A protein surface with exposed aromatic rings, backbone groups along a strand and scattered acidic side chains poses a mixed chemical problem. A binder has to cover the greasy parts while supplying partners for the polar groups it takes out of water. Here that surface belongs to an oxidoreductase C-terminal domain-containing protein from Actinomycetes, and the binder is an 88-residue minibinder. Every structure and binding effect below is computed rather than measured.

Target sequence: MPWFWSDQFDLKLQIAGLWTGHDYYVVRGVPERESFSVLYYRDDDLMAVASVNAPSDYMVVRKALTQESTIRAEDARDVSVSLRELIRPLPGNVRRRRRRP

Starting binder: GVTITIKEGEEEATMTVIGKAKDIEEVIYEIAEKVLEIMARRFKDSPSGRDVVRLVLYIRASFIKKRLKKLPEKKIIIQDFHFNNGNQ

Co-folded model of the target and the binder:
Amino acid sequence: MPWFWSDQFDLKLQIAGLWTGHDYYVVRGVPERESFSVLYYRDDDLMAVASVNAPSDYMVVRKALTQESTIRAEDARDVSVSLRELIRPLPGNVRRRRRRP
Amino acid sequence: GVTITIKEGEEEATMTVIGKAKDIEEVIYEIAEKVLEIMARRFKDSPSGRDVVRLVLYIRASFIKKRLKKLPEKKIIIQDFHFNNGNQ
């Protein structure tokens, strides 16, 4: 899974995945305030994130992309809820994960 | 001018860019495109890897260009770009 980051002055640019072939995206946060994430989807499958000054969003999506998990697009628009609380297993994955010590 | 150095590790590469603020403003788009081109080539990306470049152009135009204009012409800038090498 491709990833990229760079600190451009006081901007943290962070990308996980590639959004080639997406059919829609969700903007979470406020671009004009220089803090936001763009989550990319194809057929409701989360594909990628591009974040500006939103490192928590980036880390959550990067983790979801590597762990057979997703975030529903409808839920991602609400910045009052952390993306960490919104991670769901992909359909058909019902296994519980053990907590790491 | 601008000095560009690439250091490649097993899983991560870092591209370091050093130059004056004026010089970096002129080439920062090409630097970002170069990084994204390497990533696209390594990950079986389609020609539409240009969508990432469009986002970088938007961020450059909306946020980064203003910051570069505030710097004295002779200011030396060091910027690092980090990306995975595509070796899985």
């Amino acid at each position: 899974m491709p990833w990229f980051w760079s600190d451009q002055f006081d901007l943290k640019l962070q990308i996980a995945g590639l959004w080639t072939g997406h059919d829609y995206y969700v903007v979470r946060g406020v671009p004009e305030r220089e803090s936001f994430s763009v989550l990319y989807y194809r057929d409701d499958d989360l594909m990628a994130v591009a974040s500006v000054n939103a490192p928590s969003d980036y880390m959550v999506v990067r983790k979801a992309l590597t762990q057979e998990s997703t975030i529903r697009a409808e839920d991602a628009r609400d910045v009052s809820v952390s993306l960490r609380e919104l991670i769901r297993p992909l359909p058909g994955n019902v296994r519980r994960r053990r907590r790491r010590p | 001018g601008v000095t560009i150095t690439i250091k490649e590790g097993e899983e991560e590469a870092t591209m370091t860019v050093i130059g004056k603020a004026k010089d970096i403003e002129e080439v920062i788009y090409e630097i970002a495109e170069k990084v994204l081109e390497i990533m696209a080539r390594r990950f079986k990306d389609s020609p539409s890897g240009r969508d990432v470049v469009r986002l970088v152009l938007y961020i450059r135009a909306s946020f980064i260009k203003k910051r570069l204009k505030k710097l004295p012409e002779k200011k030396i800038i060091i910027q690092d770009f980090h990306f995975n090498n595509g070796n899985q």

The binder's third strand pairs with the target's backbone around W3 and W5, while its second helix reaches from target W19 to F9. Each mutant is built on the best design so far, called the baseline, and compared with it. All mutations are in the binder.

## Mutant 1: F83L

The F83L mutant looks, in the prediction, like a much worse binder than the baseline. F83, on the third strand, rests against target F4, and with leucine no reliable complex emerges. Leucine is also hydrophobic, so ring size or shape may matter here.

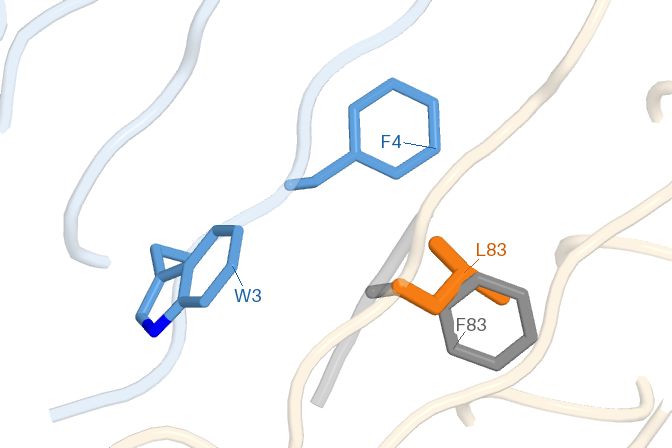
F83L beside target W3 and F4, with the old side chain gray, the new one orange and target residues blue. Throughout, dashed lines are the polar contacts of just the one model drawn; the text goes by what most predictions agree on, which may be fewer bonds.

## Mutant 2: L71N

Put simply, L71N is predicted to make the binder stick far less tightly. L71, in the loop after the second helix, touches target F9. The mutant cannot be placed with confidence, perhaps because a polar amide covers that ring poorly.

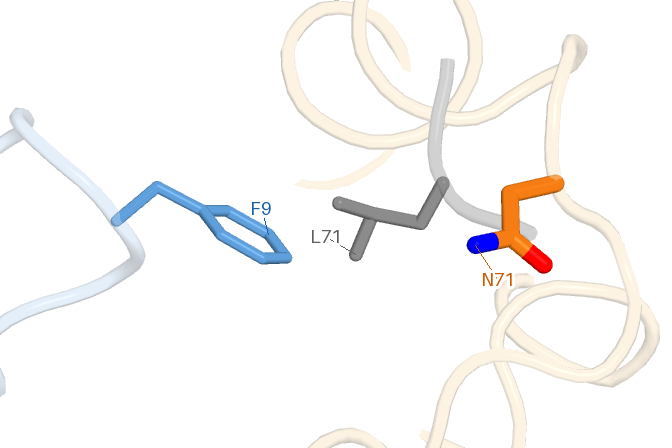
L71N near target F9, with the mutant laid onto the earlier pose.

## Mutant 3: S48V/V52A/H82Y

S48V/V52A/H82Y is likely, by computation, to be very detrimental to binding. In the second helix, V48 trades serine's hydrogen bond to target T20 for contact with L18, and A52 only grazes target W19. Y82 keeps histidine's backbone pairing and packing with target W5. The helix losses are plausible causes, but no mutation is tested alone.

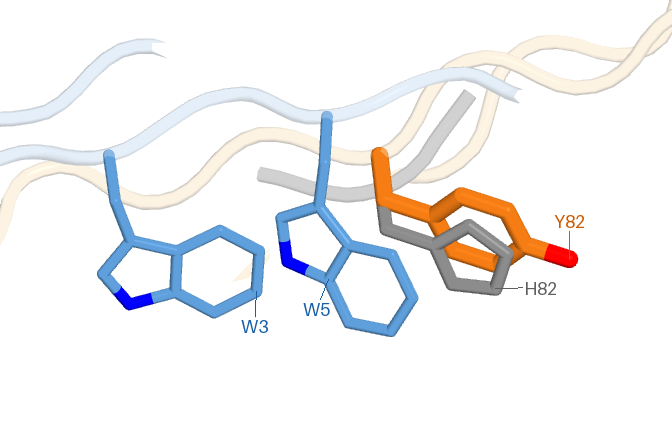
H82Y beside target W3 and W5.

## Mutant 4: F43Q/L55A/R67Y

The F43Q/L55A/R67Y change seems to hurt predicted binding. Q43, in the first helix, nearly loses target P2, and A55, in the second, nearly loses W19. Y67 still lies against target F9 and L11, but replaces arginine's salt bridges to D10 and E34 with a hydrogen bond to E34. Lost packing, lost charge or both could be responsible.

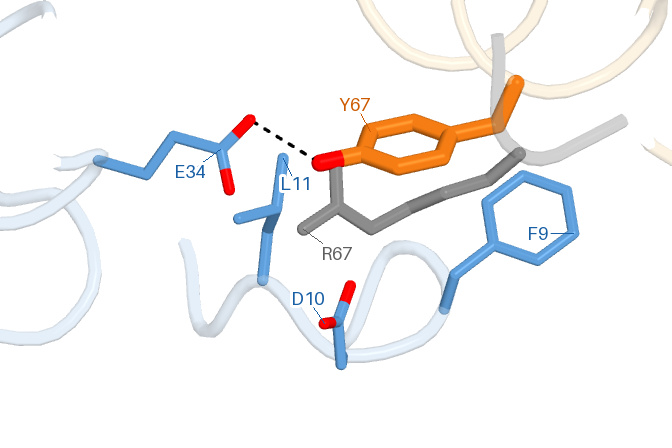
R67Y among target F9, D10, L11 and E34.

## Mutant 5: F81W

F81W is predicted to reduce affinity sharply. On the third strand, F81 contacts target F4, S6 and Q8. Tryptophan keeps S6 and Q8 but loses F4, and binder E12 leaves target W3. The larger ring apparently fits this space less well.

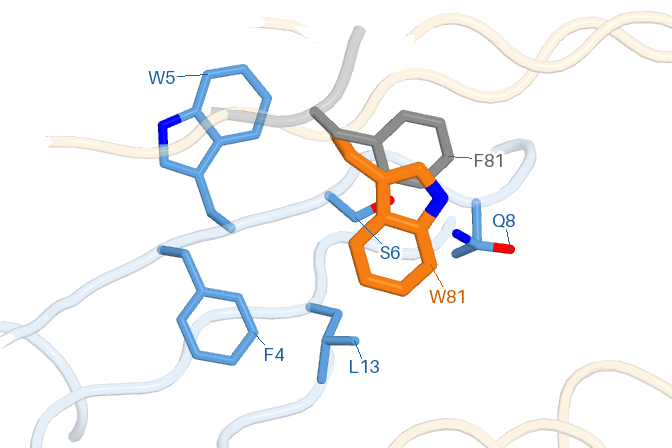
F81W with target F4, W5, S6, Q8 and L13.

## Mutant 6: N84R

The modelled N84R mutant looks like a worse binder than the baseline. N84, on the third strand, hydrogen-bonds to the backbone of target M1 and W3. Arginine gives up those bonds and pairs with W5 as the binder shifts. New contacts from binder M39 and F43 evidently do not compensate, suggesting that the short amide suits this position better.

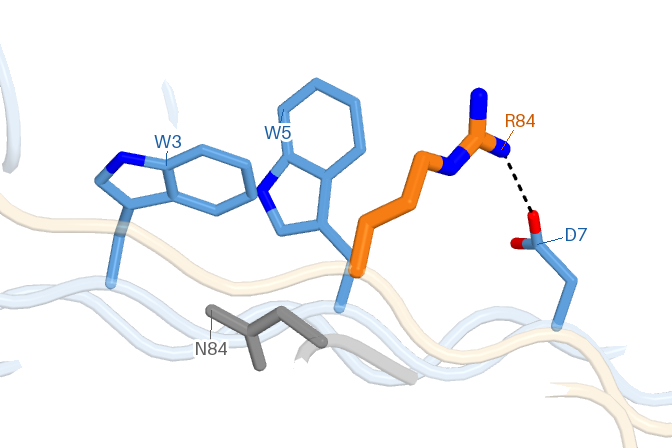
N84R near target W3, W5 and D7, with the old binder laid onto the new pose.

## Mutant 7: F63M

F63M is expected to make the binder stick more tightly, and it becomes the baseline. In the second helix, methionine keeps phenylalanine's contacts with target L11 and E34 but gives up P31 and F36. The pose shifts, bringing binder M39 onto target I15 and W19, and binder V52 onto target Y25. The gain may come from this reseating more than from methionine's own contacts.

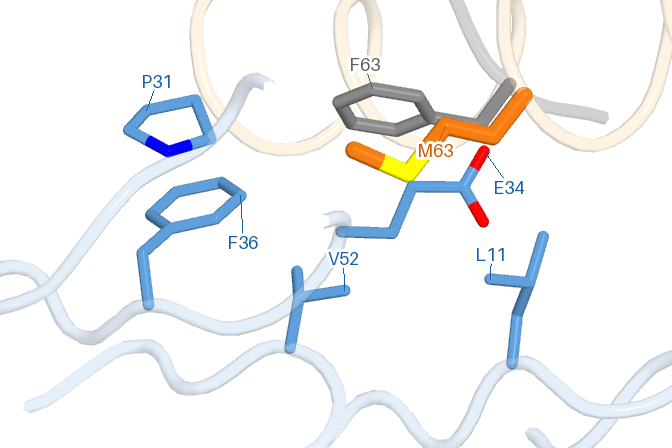
F63M with target L11, P31, E34, F36 and V52.

## Mutant 8: Q79L

Q79L is likely to be detrimental to binding, according to the prediction. Both side chains at this third-strand position lie against target Q8. Binder R60 and D80 gain hydrogen bonds to Q8, while N84 loses one to the backbone of target W3. These mixed changes do not clearly explain the decline.

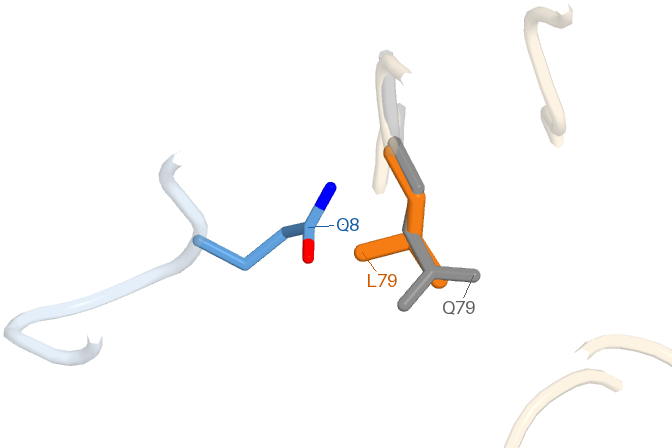
Q79L beside target Q8.

## Mutant 9: R67W

The R67W change seems to hurt modelled binding badly, leaving no dependable pose. Arginine lays its long chain against target F9 and L11 and offers its charge to D10 and E34. Tryptophan is bulky and neutral, so it probably cannot do both jobs.

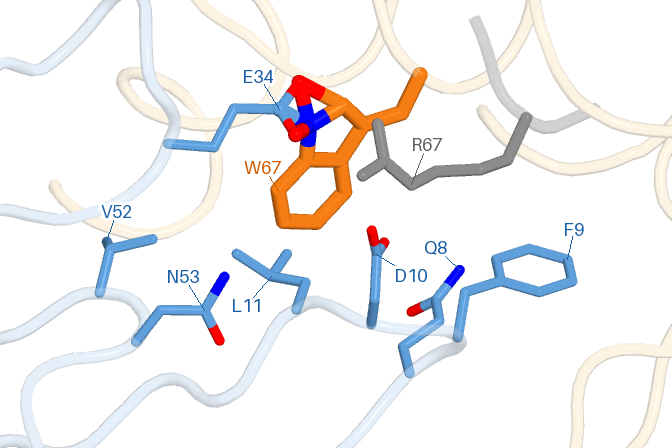
R67W with nearby target residues, including F9, D10, L11 and E34.

## Mutant 10: L55F/I64T/F81L

L55F/I64T/F81L is predicted to reduce affinity greatly, and the complex becomes uncertain. In the baseline, L55 has no consistent target contact, I64 touches target Q8 and F9, and F81 touches F4 and S6. Smaller side chains at 64 and 81 may thin that packing, but their effects cannot be separated from that of L55F.

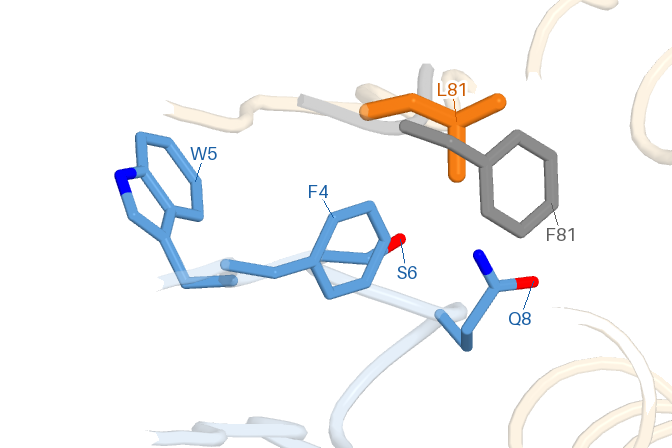
F81L with target F4, W5, S6 and Q8.

## Mutant 11: I64M/H82L/N84Q

The I64M/H82L/N84Q mutant looks like a far worse binder in the calculation, with no trustworthy pose. It alters the helix contact with target Q8 and F9, the ring against W5, and the amide bonded to M1 and W3. Even conservative-looking swaps can change a side chain's reach, though the culprit here is unknown.

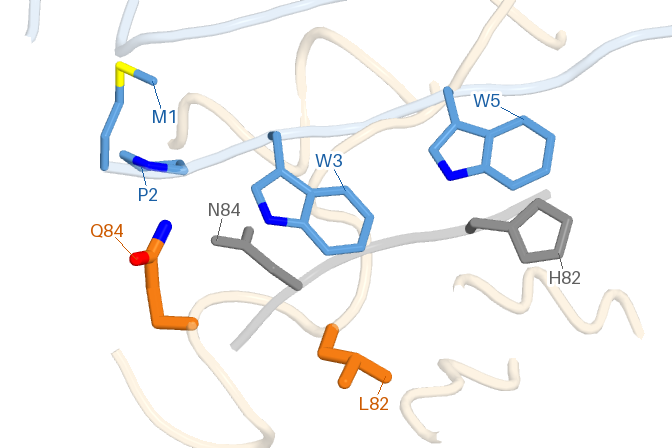
N84Q and H82L near target M1, P2, W3 and W5, with the mutant laid onto the earlier pose.

## Mutant 12: E12V/F43M/V53F

E12V/F43M/V53F is expected to make the binder stick much less tightly. Position 12 makes no stable target contact before or after. M43 keeps target P2, W3 and W19 and adds F4, I15 and L18, while F53 adds target A50 to its W19 contact. The broader contacts leave the loss unexplained: touching more need not mean fitting better.

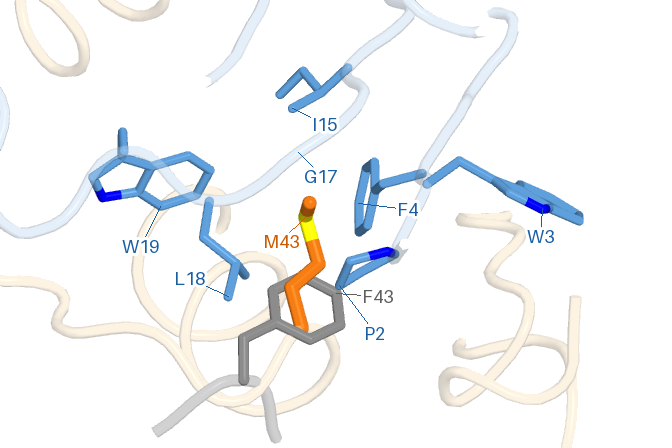
F43M with target P2, W3, F4, I15, G17, L18 and W19.

## Mutant 13: R60F

R60F is computed to be beneficial for binding and becomes the baseline. In the second helix, R60 hydrogen-bonds to target S6 and the backbone of L11. Phenylalanine forfeits these bonds but packs against S6, Q8, L11 and L13, and the backbone of binder D80 gains a bond to Q8. A ring probably suits this partly hydrophobic spot better than a charge with no salt bridge.

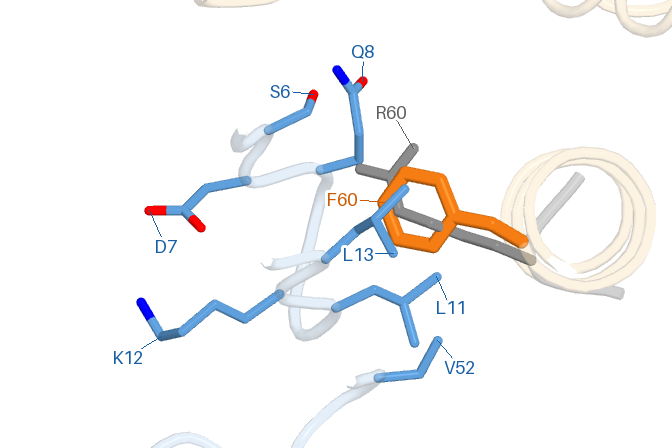
R60F with nearby target residues, including S6, Q8, L11 and L13.

## Mutant 14: S46T/G49Q/R67L

The S46T/G49Q/R67L change seems to hurt considerably in the prediction. In the loop before the second helix, T46 loses serine's backbone hydrogen bond and most of its contact with target T20, which Q49 now touches. L67 retains target F9 and L11 but cannot form salt bridges to D10 and E34. This fits a need for charge at 67, without isolating it.

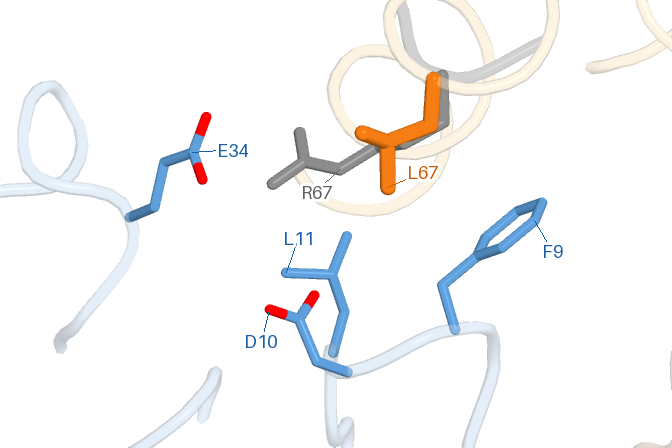
R67L among target F9, D10, L11 and E34.

## Mutant 15: D45L/M63F/Q79L

D45L/M63F/Q79L is predicted to enhance affinity, and all three mutations enter the baseline. Loop residue L45 exchanges aspartate's hydrogen bonds to target T20 for packing on W19, while binder S46 gains backbone pairing with W19. F63 regains target F36, and L79 stays against Q8 without glutamine's hydrogen bond.

Earlier, methionine beat phenylalanine at 63 and Q79L alone was unfavorable. L45 may outweigh those costs, or F60 may have changed what these positions prefer.

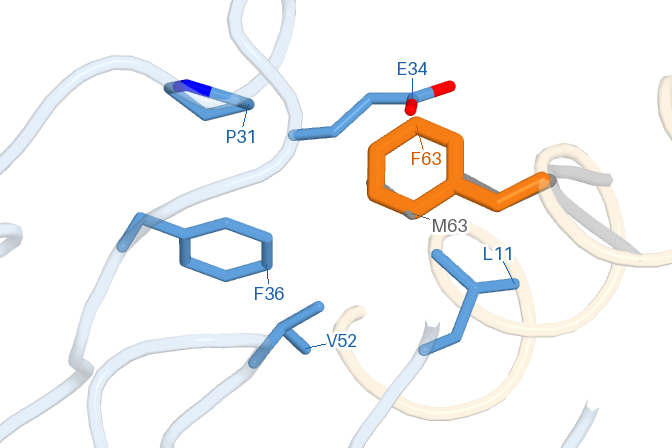
M63F with target L11, P31, E34, F36 and V52.

## Mutant 16: S48P

The S48P mutant looks like neither a better nor a worse binder in the prediction, so the baseline stays. S48, early in the second helix, only brushes target G21, H22 and Y40, whereas proline rests on H22. Proline is often tolerated in a helix's first turn, which may apply here.

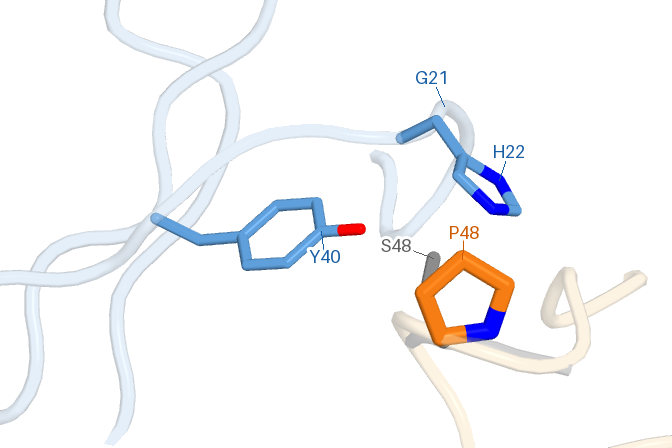
S48P near target G21, H22 and Y40.

## What this target wants

The best design is mutant 15, which differs from the start by D45L/R60F/Q79L and is predicted to bind far better.

Final binder: GVTITIKEGEEEATMTVIGKAKDIEEVIYEIAEKVLEIMARRFKLSPSGRDVVRLVLYIFASFIKKRLKKLPEKKIIILDFHFNNGNQ

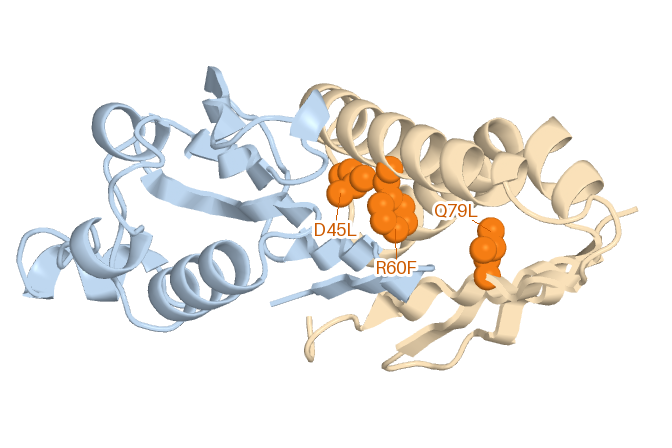
The final complex, with the target pale blue, the binder pale orange and side chains that differ from the start as orange spheres.

The predictions favor a binder strand paired with the target's backbone through positions 80, 82 and 84, with phenylalanines at 81 and 83 against target F4 and asparagine at 84. They favor phenylalanine at 60 over target L11 and L13, leucine at 71 against F9, and arginine at 67, which combines packing with salt bridges to D10 and E34.

Binder L45, V52 and V53 cover target W19 in the best design, although their separate contributions are untested. Preferences at 63 and 79 may depend on context, and 48 accepts serine or proline.

The predictions argue against leucine at 83, tryptophan at 81 or 67, asparagine at 71 and arginine at 84. Overall, they favor well-fitted hydrophobic side chains on the target's greasy patches, with backbone pairing and the charge facing its acidic residues preserved.